# Nanobody design review: hydrogenase maturation protease

Target, hydrogenase maturation protease: MKEENNFNIFIIGIGNENRKDDAIGIKVISVLEKMALSGVQLIKIQDDITDLLNLWANARLVILIDAVISDNPPGTIIRIDANDLSSFKSIKTTSTHSLSIINLIQLAKILGTLPEKLIFYGIEIKNKDLGFGIDEKVEKSIKKLVSQILLEINQISYSSLKPKGWLFVSHMP

Starting nanobody (both chains numbered sequentially): QVQLVESGGGLVQAGGSLRLSCAASGSLEDALMLGWYRQAPGKQRELVAAIYIVGFIKYADSVKGRFTLSRDNAKNTVYLQMNSLKPEDTAVYYCNVFEEEDYWGQGTQVTVSS

The predicted pose of the binder on its target:
């Protein structure tokens, strides 16, 4: 019996590439895509987060990455475990999709469909105006956040799943 | 800009060993990922082994137990110890460092004769 549990770990970047710093969640996914991670599904979402309920229902780990606006300096990384939803109230000003994410997590809790572990990473931003380019302080947070994400993945991998080697997929020229 | 210089490739009999080295022009401590890829004739480049910034090491299944990846940050050098070599290991081996962008060496040929 071949395993199909390669996607028990989901890392989901949420953002808008047309809104400057609000692209940060998408950018983090782009960085992770270059890192040859195994057993991890990387997802970029701009608009419709409602499919997440079906996606994460049987997941071991879900990491959500989104821009936030609060009283912290740009580039600040905020980590919230879904089991401590009271911490979401400390995010006084969020983008529209961040508020929708909080509501979606609470709905999943009521429905009993939360994944085994769900971590929300908020990255404090400076500018979400139309346009391209991410503030330097926000962009500098990417390395620290990637490091934290790798630690989250490794912690889960110790508990139940052996890392699959990457596939040596040969494609003829 | 990080420049990478590979060495240690060559011709070896099956069952033999080689040690690849990759000297970097700058510090490797801040790399998100570093290690080795290989590309055999007519095949796509594939990851052989990588060290991630948090210290975890990943190996391709085909090399686990035979290859050992290591680094020496004081020398800005990455090593790949390749033991029990097989003809299937024949490829050009490329050093890779990923920070903000990918940096690649020029490659070193490893040929394993039967």
């Amino acid at each position: 019996m071949k395993e199909e549990n390669n996607f028990n770990i989901f890392i989901i970047g949420i953002g808008n590439e047309n809104r400057k710093d609000d692209a940060i969640g998408i950018k983090v996914i782009s960085v992770l895509e270059k890192m040859a991670l195994s057993g991890v599904q990387l997802i970029k979402i701009q608009d419709d987060i409602t499919d997440l309920l079906n996606l994460w229902a049987n997941a071991r780990l879900v990491i959500l990455i989104d821009a936030v606006i609060s009283d912290n300096p740009p580039g600040t990384i905020i980590r919230i475990d879904a089991n401590d939803l009271s911490s979401f109230k400390s995010i006084k000003t969020t983008s529209t999709h961040s508020l929708s994410i909080i509501n979606l997590i609470q709905l999943a809790k009521i429905l009993g469909t939360l994944p085994e572990k769900l971590i929300f990473y908020g990255i404090e931003i400076k500018n979400k105006d139309l346009g391209f380019g991410i503030d330097e302080k926000v962009e500098k947070s990417i390395k620290k956040l990637v490091s934290q994400i790798l630690l989250e993945i490794n912690q889960i991998s110790y508990s139940s799943l052996k890392p699959k080697g990457w596939l040596f997929v040969s494609h003829m020229p | 800009q990080v420049q990478l210089v590979e060495s240690g490739g060559g011709l070896v009999q099956a069952g033999g060993s080689l040690r690849l080295s990759c000297a970097a022009s700058g510090s490797l401590e801040d790399a998100l990922m570093l290690g080795w890829y290989r590309q055999a004739p007519g095949k796509q480049r594939e990851l052989v082994a990588a060290i991630y910034i948090v210290g975890f090491i990943k190996y391709a299944d085909s090399v686990k137990g035979r290859f050992t990846l290591s680094r020496d940050n004081a020398k800005n050098t990455v090593y790949l110890q390749m033991n029990s070599l097989k003809p299937e290991d024949t490829a050009v081996y490329y050093c890779n460092v990923f920070e903000e962008e990918d940096y690649w060496g020029q490659g070193t040929q490893v040929t394993v004769s039967s």

All structures and effects described here are a model's predictions, and none has been verified by measurement.

## CDR1 and CDR2 against the target helices

The first candidate was Tyr52→His with Val54→Asn, and its predicted effect was unfavorable for binding. In CDR2, Tyr52 had hydrogen-bonded to the backbone of target Met35 and Ala36 and rested against Met35, Leu37 and Leu150. Histidine kept only the Met35 bond and the Leu150 contact. Asn54 also reached Leu150, but lost valine's contacts with target Ser147 and Leu151, and the pose shifted. These polar replacements probably covered the leucine-rich surface less well. The starting design remained the current lead.

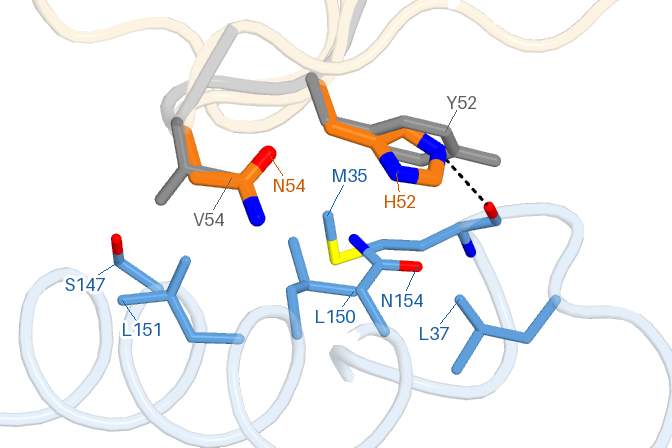
Tyr52→His and Val54→Asn near target Met35, Leu37, Leu150 and Leu151, with the old binder laid onto the new pose (old side chains gray, new ones orange, target residues blue). Each close-up shows one of several predicted models, with close polar atoms joined by dashes; the text counts only contacts that most of the models share.

I'd call the next candidate, Leu32→Trp, Ile53→Asn and Phe56→Leu, a heavy loser for predicted binding. In CDR1, Leu32 had sat against target Met35, Lys143 and Val146, whereas the bulkier tryptophan met Val31 and Lys143 in a shifted pose. Asn53 traded packing against target Lys143 and Ser147 for a hydrogen bond to Ser147. Leu56 left target Leu150, Leu151 and Asn154 for Trp166. Lost nonpolar coverage of the helices was a likely cost, though no single mutation could be blamed.

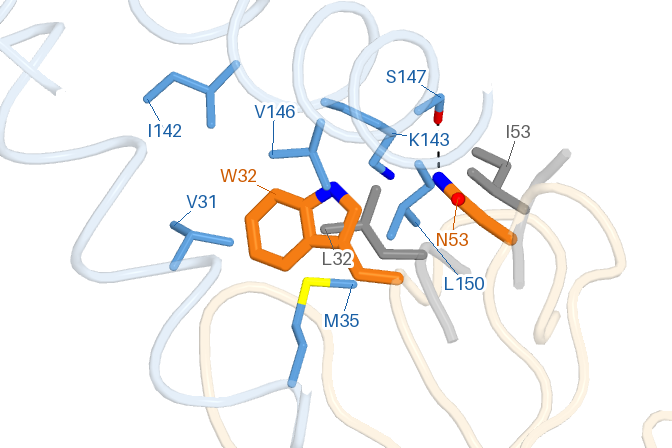
Leu32→Trp and Ile53→Asn beside target Val31, Met35, Lys143, Val146 and Ser147.

After Met33→Ile and Phe56→Ile, the modelled interface was plausibly much less stable. Met33 in CDR1 had touched target Met35, and Phe56 had covered Leu150, Leu151 and Asn154. Both replacements were hydrophobic but branched close to the backbone. The nanobody could not be placed reliably, so there were no new contacts to explain the decline.

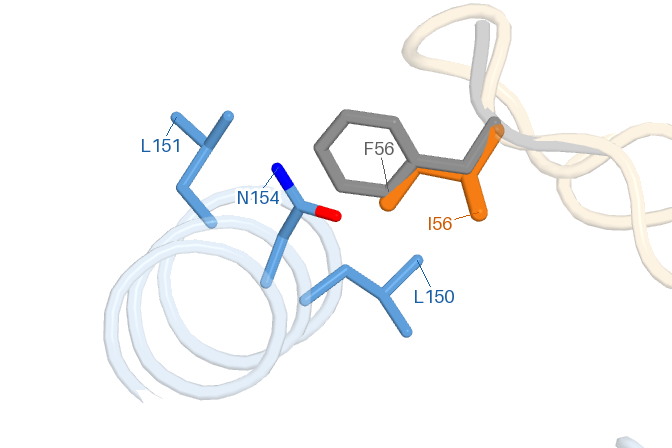
Phe56→Ile near target Leu150, Leu151 and Asn154, with the variant laid onto the earlier design's pose.

Val54→Met and Tyr59→Arg, both within CDR2, strongly disfavored binding in the model. Methionine kept valine's contacts with target Ser147 and Leu151 but missed Leu150. Tyr59 had only grazed target Gly165 and Trp166, and arginine found no lasting partner. A long, flexible side chain may have fitted position 54 poorly, although these modest changes hardly explained so large a drop.

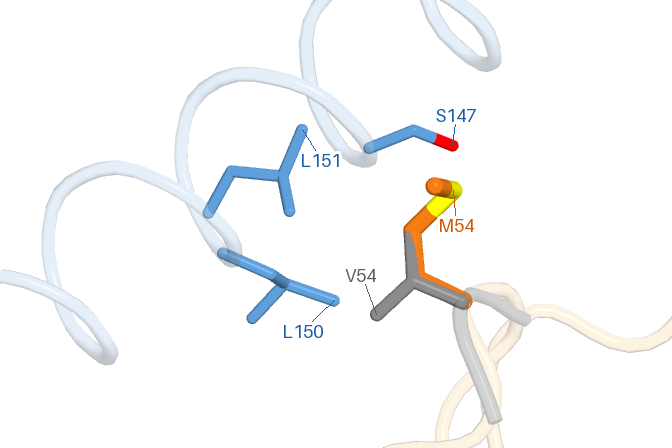
Val54→Met against target Ser147, Leu150 and Leu151.

When Val54→Ile was introduced with the same Tyr59→Arg, the prediction was looser binding than the current lead's. Isoleucine preserved contact with target Ser147, Leu150 and Leu151, though the pose shifted and Arg59 again had no steady partner. The loss was smaller than with methionine, suggesting that a valine-like shape suited position 54 better. The remaining penalty could have come from either mutation.

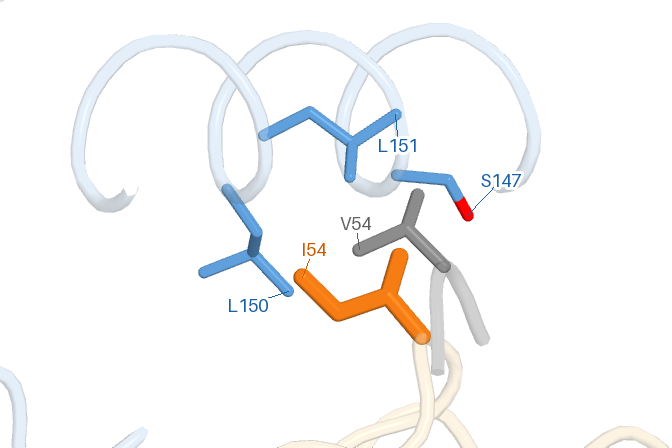
Val54→Ile against target Ser147, Leu150 and Leu151.

## Around target Met35 and the adjoining loop

For Asp30→Glu with Phe98→Glu, the computed effect was very unfavorable for binding. Glu30 in CDR1 kept the backbone hydrogen bond to target Lys143 and added packing and a salt bridge there. In CDR3, Phe98 had covered target Val31, Lys34 and Met35, but glutamate touched only Lys34. The pose shifted, with binder Phe56 leaving target Leu151 and meeting Trp166. Replacing an aromatic ring with a charge beside nonpolar residues probably cost more than the salt bridge returned.

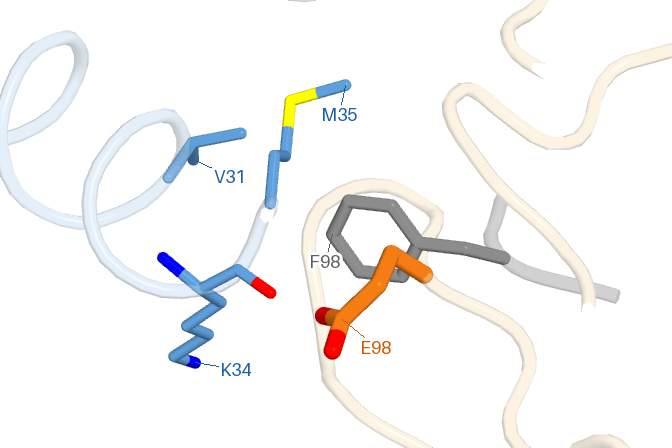
Phe98→Glu beside target Val31, Lys34 and Met35.

I'd rate Met33→Lys with Lys58→Arg a loser for predicted binding. Lys33 still lay against target Met35 and added a hydrogen bond to the Lys34 backbone. In CDR2, Lys58 had bonded to target Ser38 and the Ala36 backbone, while arginine kept only the latter in a shifted pose. Its broader head group may have fitted this loop less well.

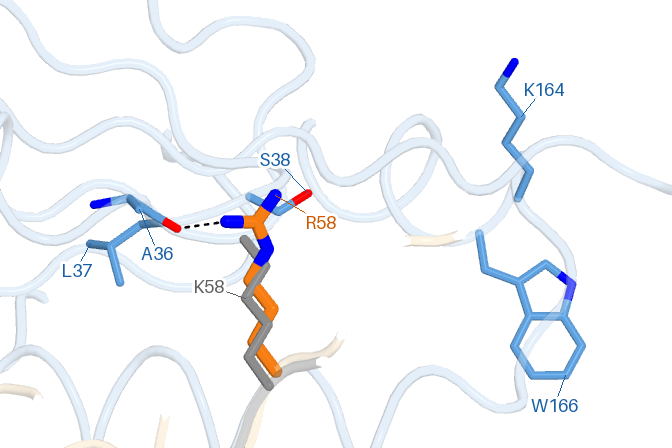
Lys58→Arg at the target loop formed by Ala36, Leu37 and Ser38.

With Phe56→Ile and Lys58→Gln, the predicted interface was plausibly more stable, and this candidate became the current lead. Ile56 retained target Leu150 and Asn154 but gave up Leu151. Gln58 replaced lysine's bonds with one to the target Ser38 backbone, and framework Leu47 came against target Ala36. A neutral amide may be easier to bury than lysine, but the contacts did not clearly explain the gain. Since Ile56 was tolerated here, its earlier result more likely reflected Met33→Ile or that particular combination.

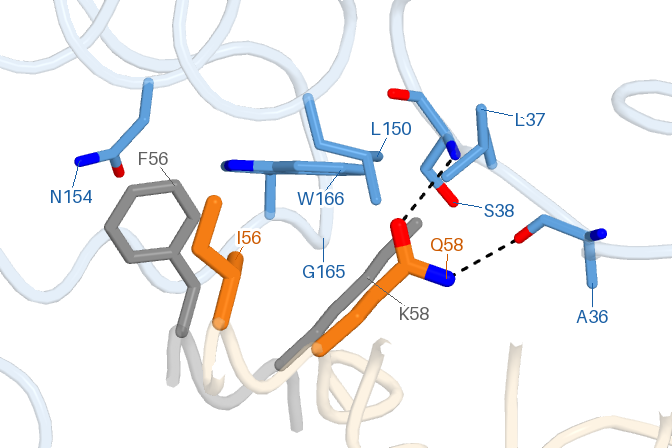
Lys58→Gln and Phe56→Ile near target Ala36, Ser38, Leu150 and Asn154.

## The hydrophobic center and its edges

Leu32→Glu and Val54→Leu, made on this new lead, were predicted to disfavor binding sharply. The nanobody adopted a different pose. Position 32 lost its packing against target Met35, Lys143 and Val146, and instead made a backbone hydrogen bond to Ser147. Leu54 touched target Asn154 rather than Ser147, Leu150 and Leu151. A charge in the largely nonpolar site of Leu32 could have dislodged the loops, as could the reshaped side chain at 54.

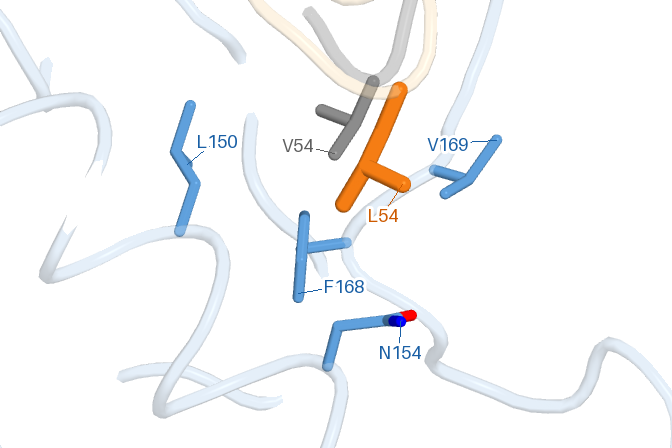
Val54→Leu near target Leu150 and Asn154, with the old binder laid onto the new pose.

Introducing Gly55→Thr and Phe98→Leu gave much looser predicted binding. Gly55 had made no steady contact, and threonine merely brushed target Val169. Leu98 kept target Lys34 and Met35 but fell short of Val31. As the pose shifted, binder Val54 lost Ser147, Leu150 and Leu151, and binder Ile53 took over those target leucines. Either the missing ring or a branched residue in the CDR2 turn might have caused this slippage.

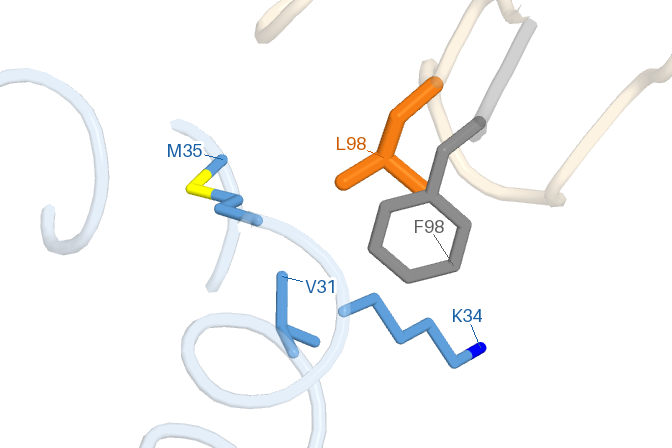
Phe98→Leu beside target Val31, Lys34 and Met35.

The next candidate combined Tyr52→Trp, Tyr59→Trp and Phe98→Leu, and its predicted effect was strongly unfavorable for binding. No dependable pose emerged. Tyr52 had bonded to the target Met35 backbone amid Met35, Leu37 and Leu150, and tryptophan lacked its hydroxyl and needed more room. Tyr59 had no steady contact to lose, while Leu98 again removed the ring covering target Val31. Their separate effects remained unknown.

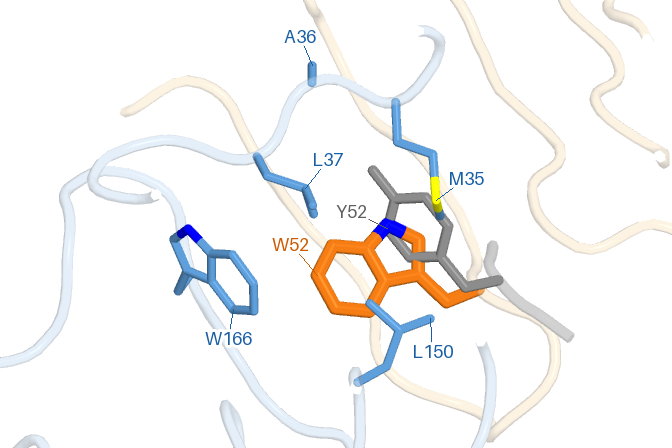
Tyr52→Trp among target Met35, Ala36, Leu37 and Leu150.

I'd judge Leu32→Asn, Ile53→Tyr and Gln58→Ile a major loser for modelled binding. This candidate also had no trustworthy placement, so any explanation rested on chemistry. It put a polar group against target Met35 and Val146, a large ring against Ser147, and a side chain incapable of hydrogen bonding beside Ser38. The current lead stayed unchanged.

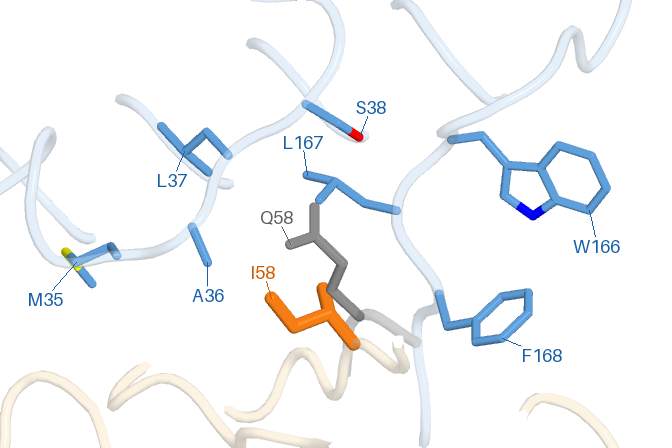
Gln58→Ile near target Ala36, Leu37, Ser38 and Trp166.

## CDR3 and the polar rim

Following Met33→Lys, Gln58→Lys and Glu99→Asp, the computed interface was plausibly less stable. Lys33 again bonded to the target Lys34 backbone. Lys58 exchanged glutamine's bond to the Ser38 backbone for its original bonds to target Ala36 and Ser38, and also touched Gly165. In CDR3, where Glu99 had lacked a steady partner, aspartate formed a salt bridge with target Lys143. The added contacts did not explain the decline, although it fitted a preference for a neutral residue at 58.

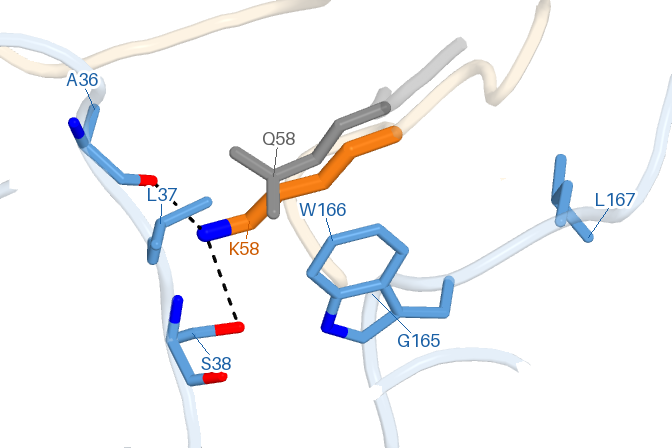
Gln58→Lys beside target Ala36, Ser38 and Gly165.

Ala31→Val in CDR1, with Phe98→Tyr and Glu99→Asp in CDR3, favored binding in the model, and all were carried into the new current lead. Binder position 31 had no steady target contact before or after. Tyr98 preserved the aromatic cover over target Val31, Lys34 and Met35, while Asp99 again paired with Lys143. That salt bridge plausibly helped, but it had not rescued the previous candidate, and no mutation was tested alone.

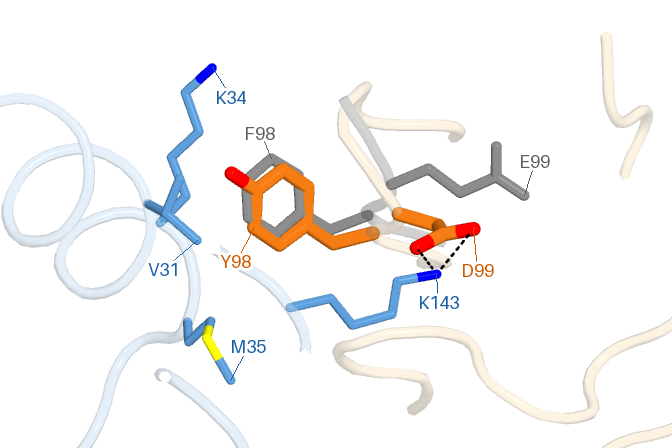
Phe98→Tyr and Glu99→Asp against target Val31, Lys34, Met35 and Lys143.

On introducing Met33→Lys, Gly55→Asp and Gln58→Asn, predicted binding held about steady. Lys33 kept target Met35 and added its Lys34 backbone bond, while position 55 swapped glancing contacts with target Val169 and Met172 for Ser170 and His171. In this lead, Gln58 had engaged target Ala36, Leu37 and Ser38. The shorter asparagine kept only the Ala36 backbone bond and touched Leu167. Binder Tyr52 gained a bond to the target Ala36 backbone, and binder Asp102 a salt bridge with target Lys34. Gains and losses apparently balanced, and the current lead was retained.

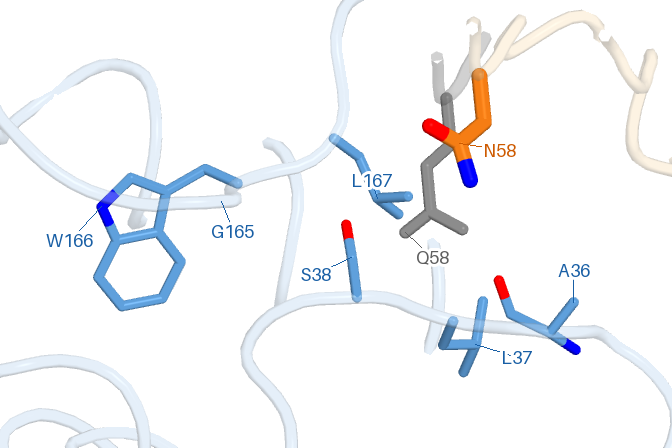
Gln58→Asn near target Ala36, Leu37, Ser38 and Leu167.

## What the predictions favor

The best design carried Ala31→Val, Phe56→Ile, Lys58→Gln, Phe98→Tyr and Glu99→Asp, and was predicted to bind far better than the start, with a confidently modelled interface.

Final nanobody: QVQLVESGGGLVQAGGSLRLSCAASGSLEDVLMLGWYRQAPGKQRELVAAIYIVGIIQYADSVKGRFTLSRDNAKNTVYLQMNSLKPEDTAVYYCNVYDEEDYWGQGTQVTVSS

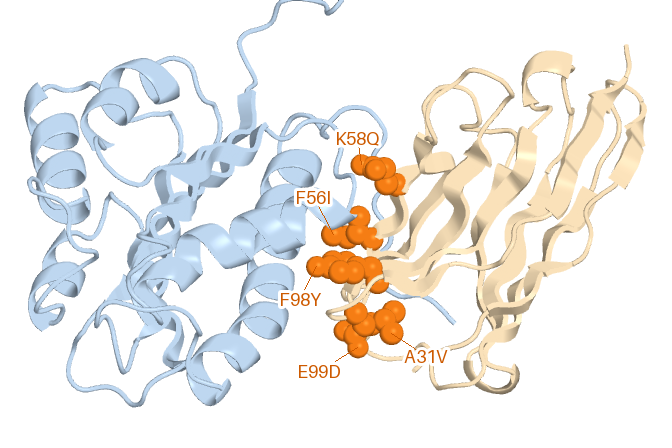
The whole final complex, with the target pale blue, the binder pale orange and side chains that differ from the start as orange spheres.

The predictions favored aliphatic side chains along the target helix from Lys143 to Asn154, supplied by binder Leu32, Ile53, Val54 and Ile56. Around target Met35, they favored Tyr52, for both packing and a backbone hydrogen bond, and an aromatic ring at binder position 98, with Met33 alongside.

At the rim, the preferred combination included a neutral amide at binder position 58, facing target Ala36 to Ser38, and Asp99 opposite target Lys143. Binder Ile57 and Tyr59 also paired backbone to backbone with target Leu167 and Gly165.

Because mutations came in groups, the warnings are tentative. The predictions argued against polar or bulkier replacements at binder positions 32 and 52 to 54, isoleucine at 33, a positive charge at 58, and losing the ring at 98. New polar contacts did not appear to make up for lost hydrophobic fit.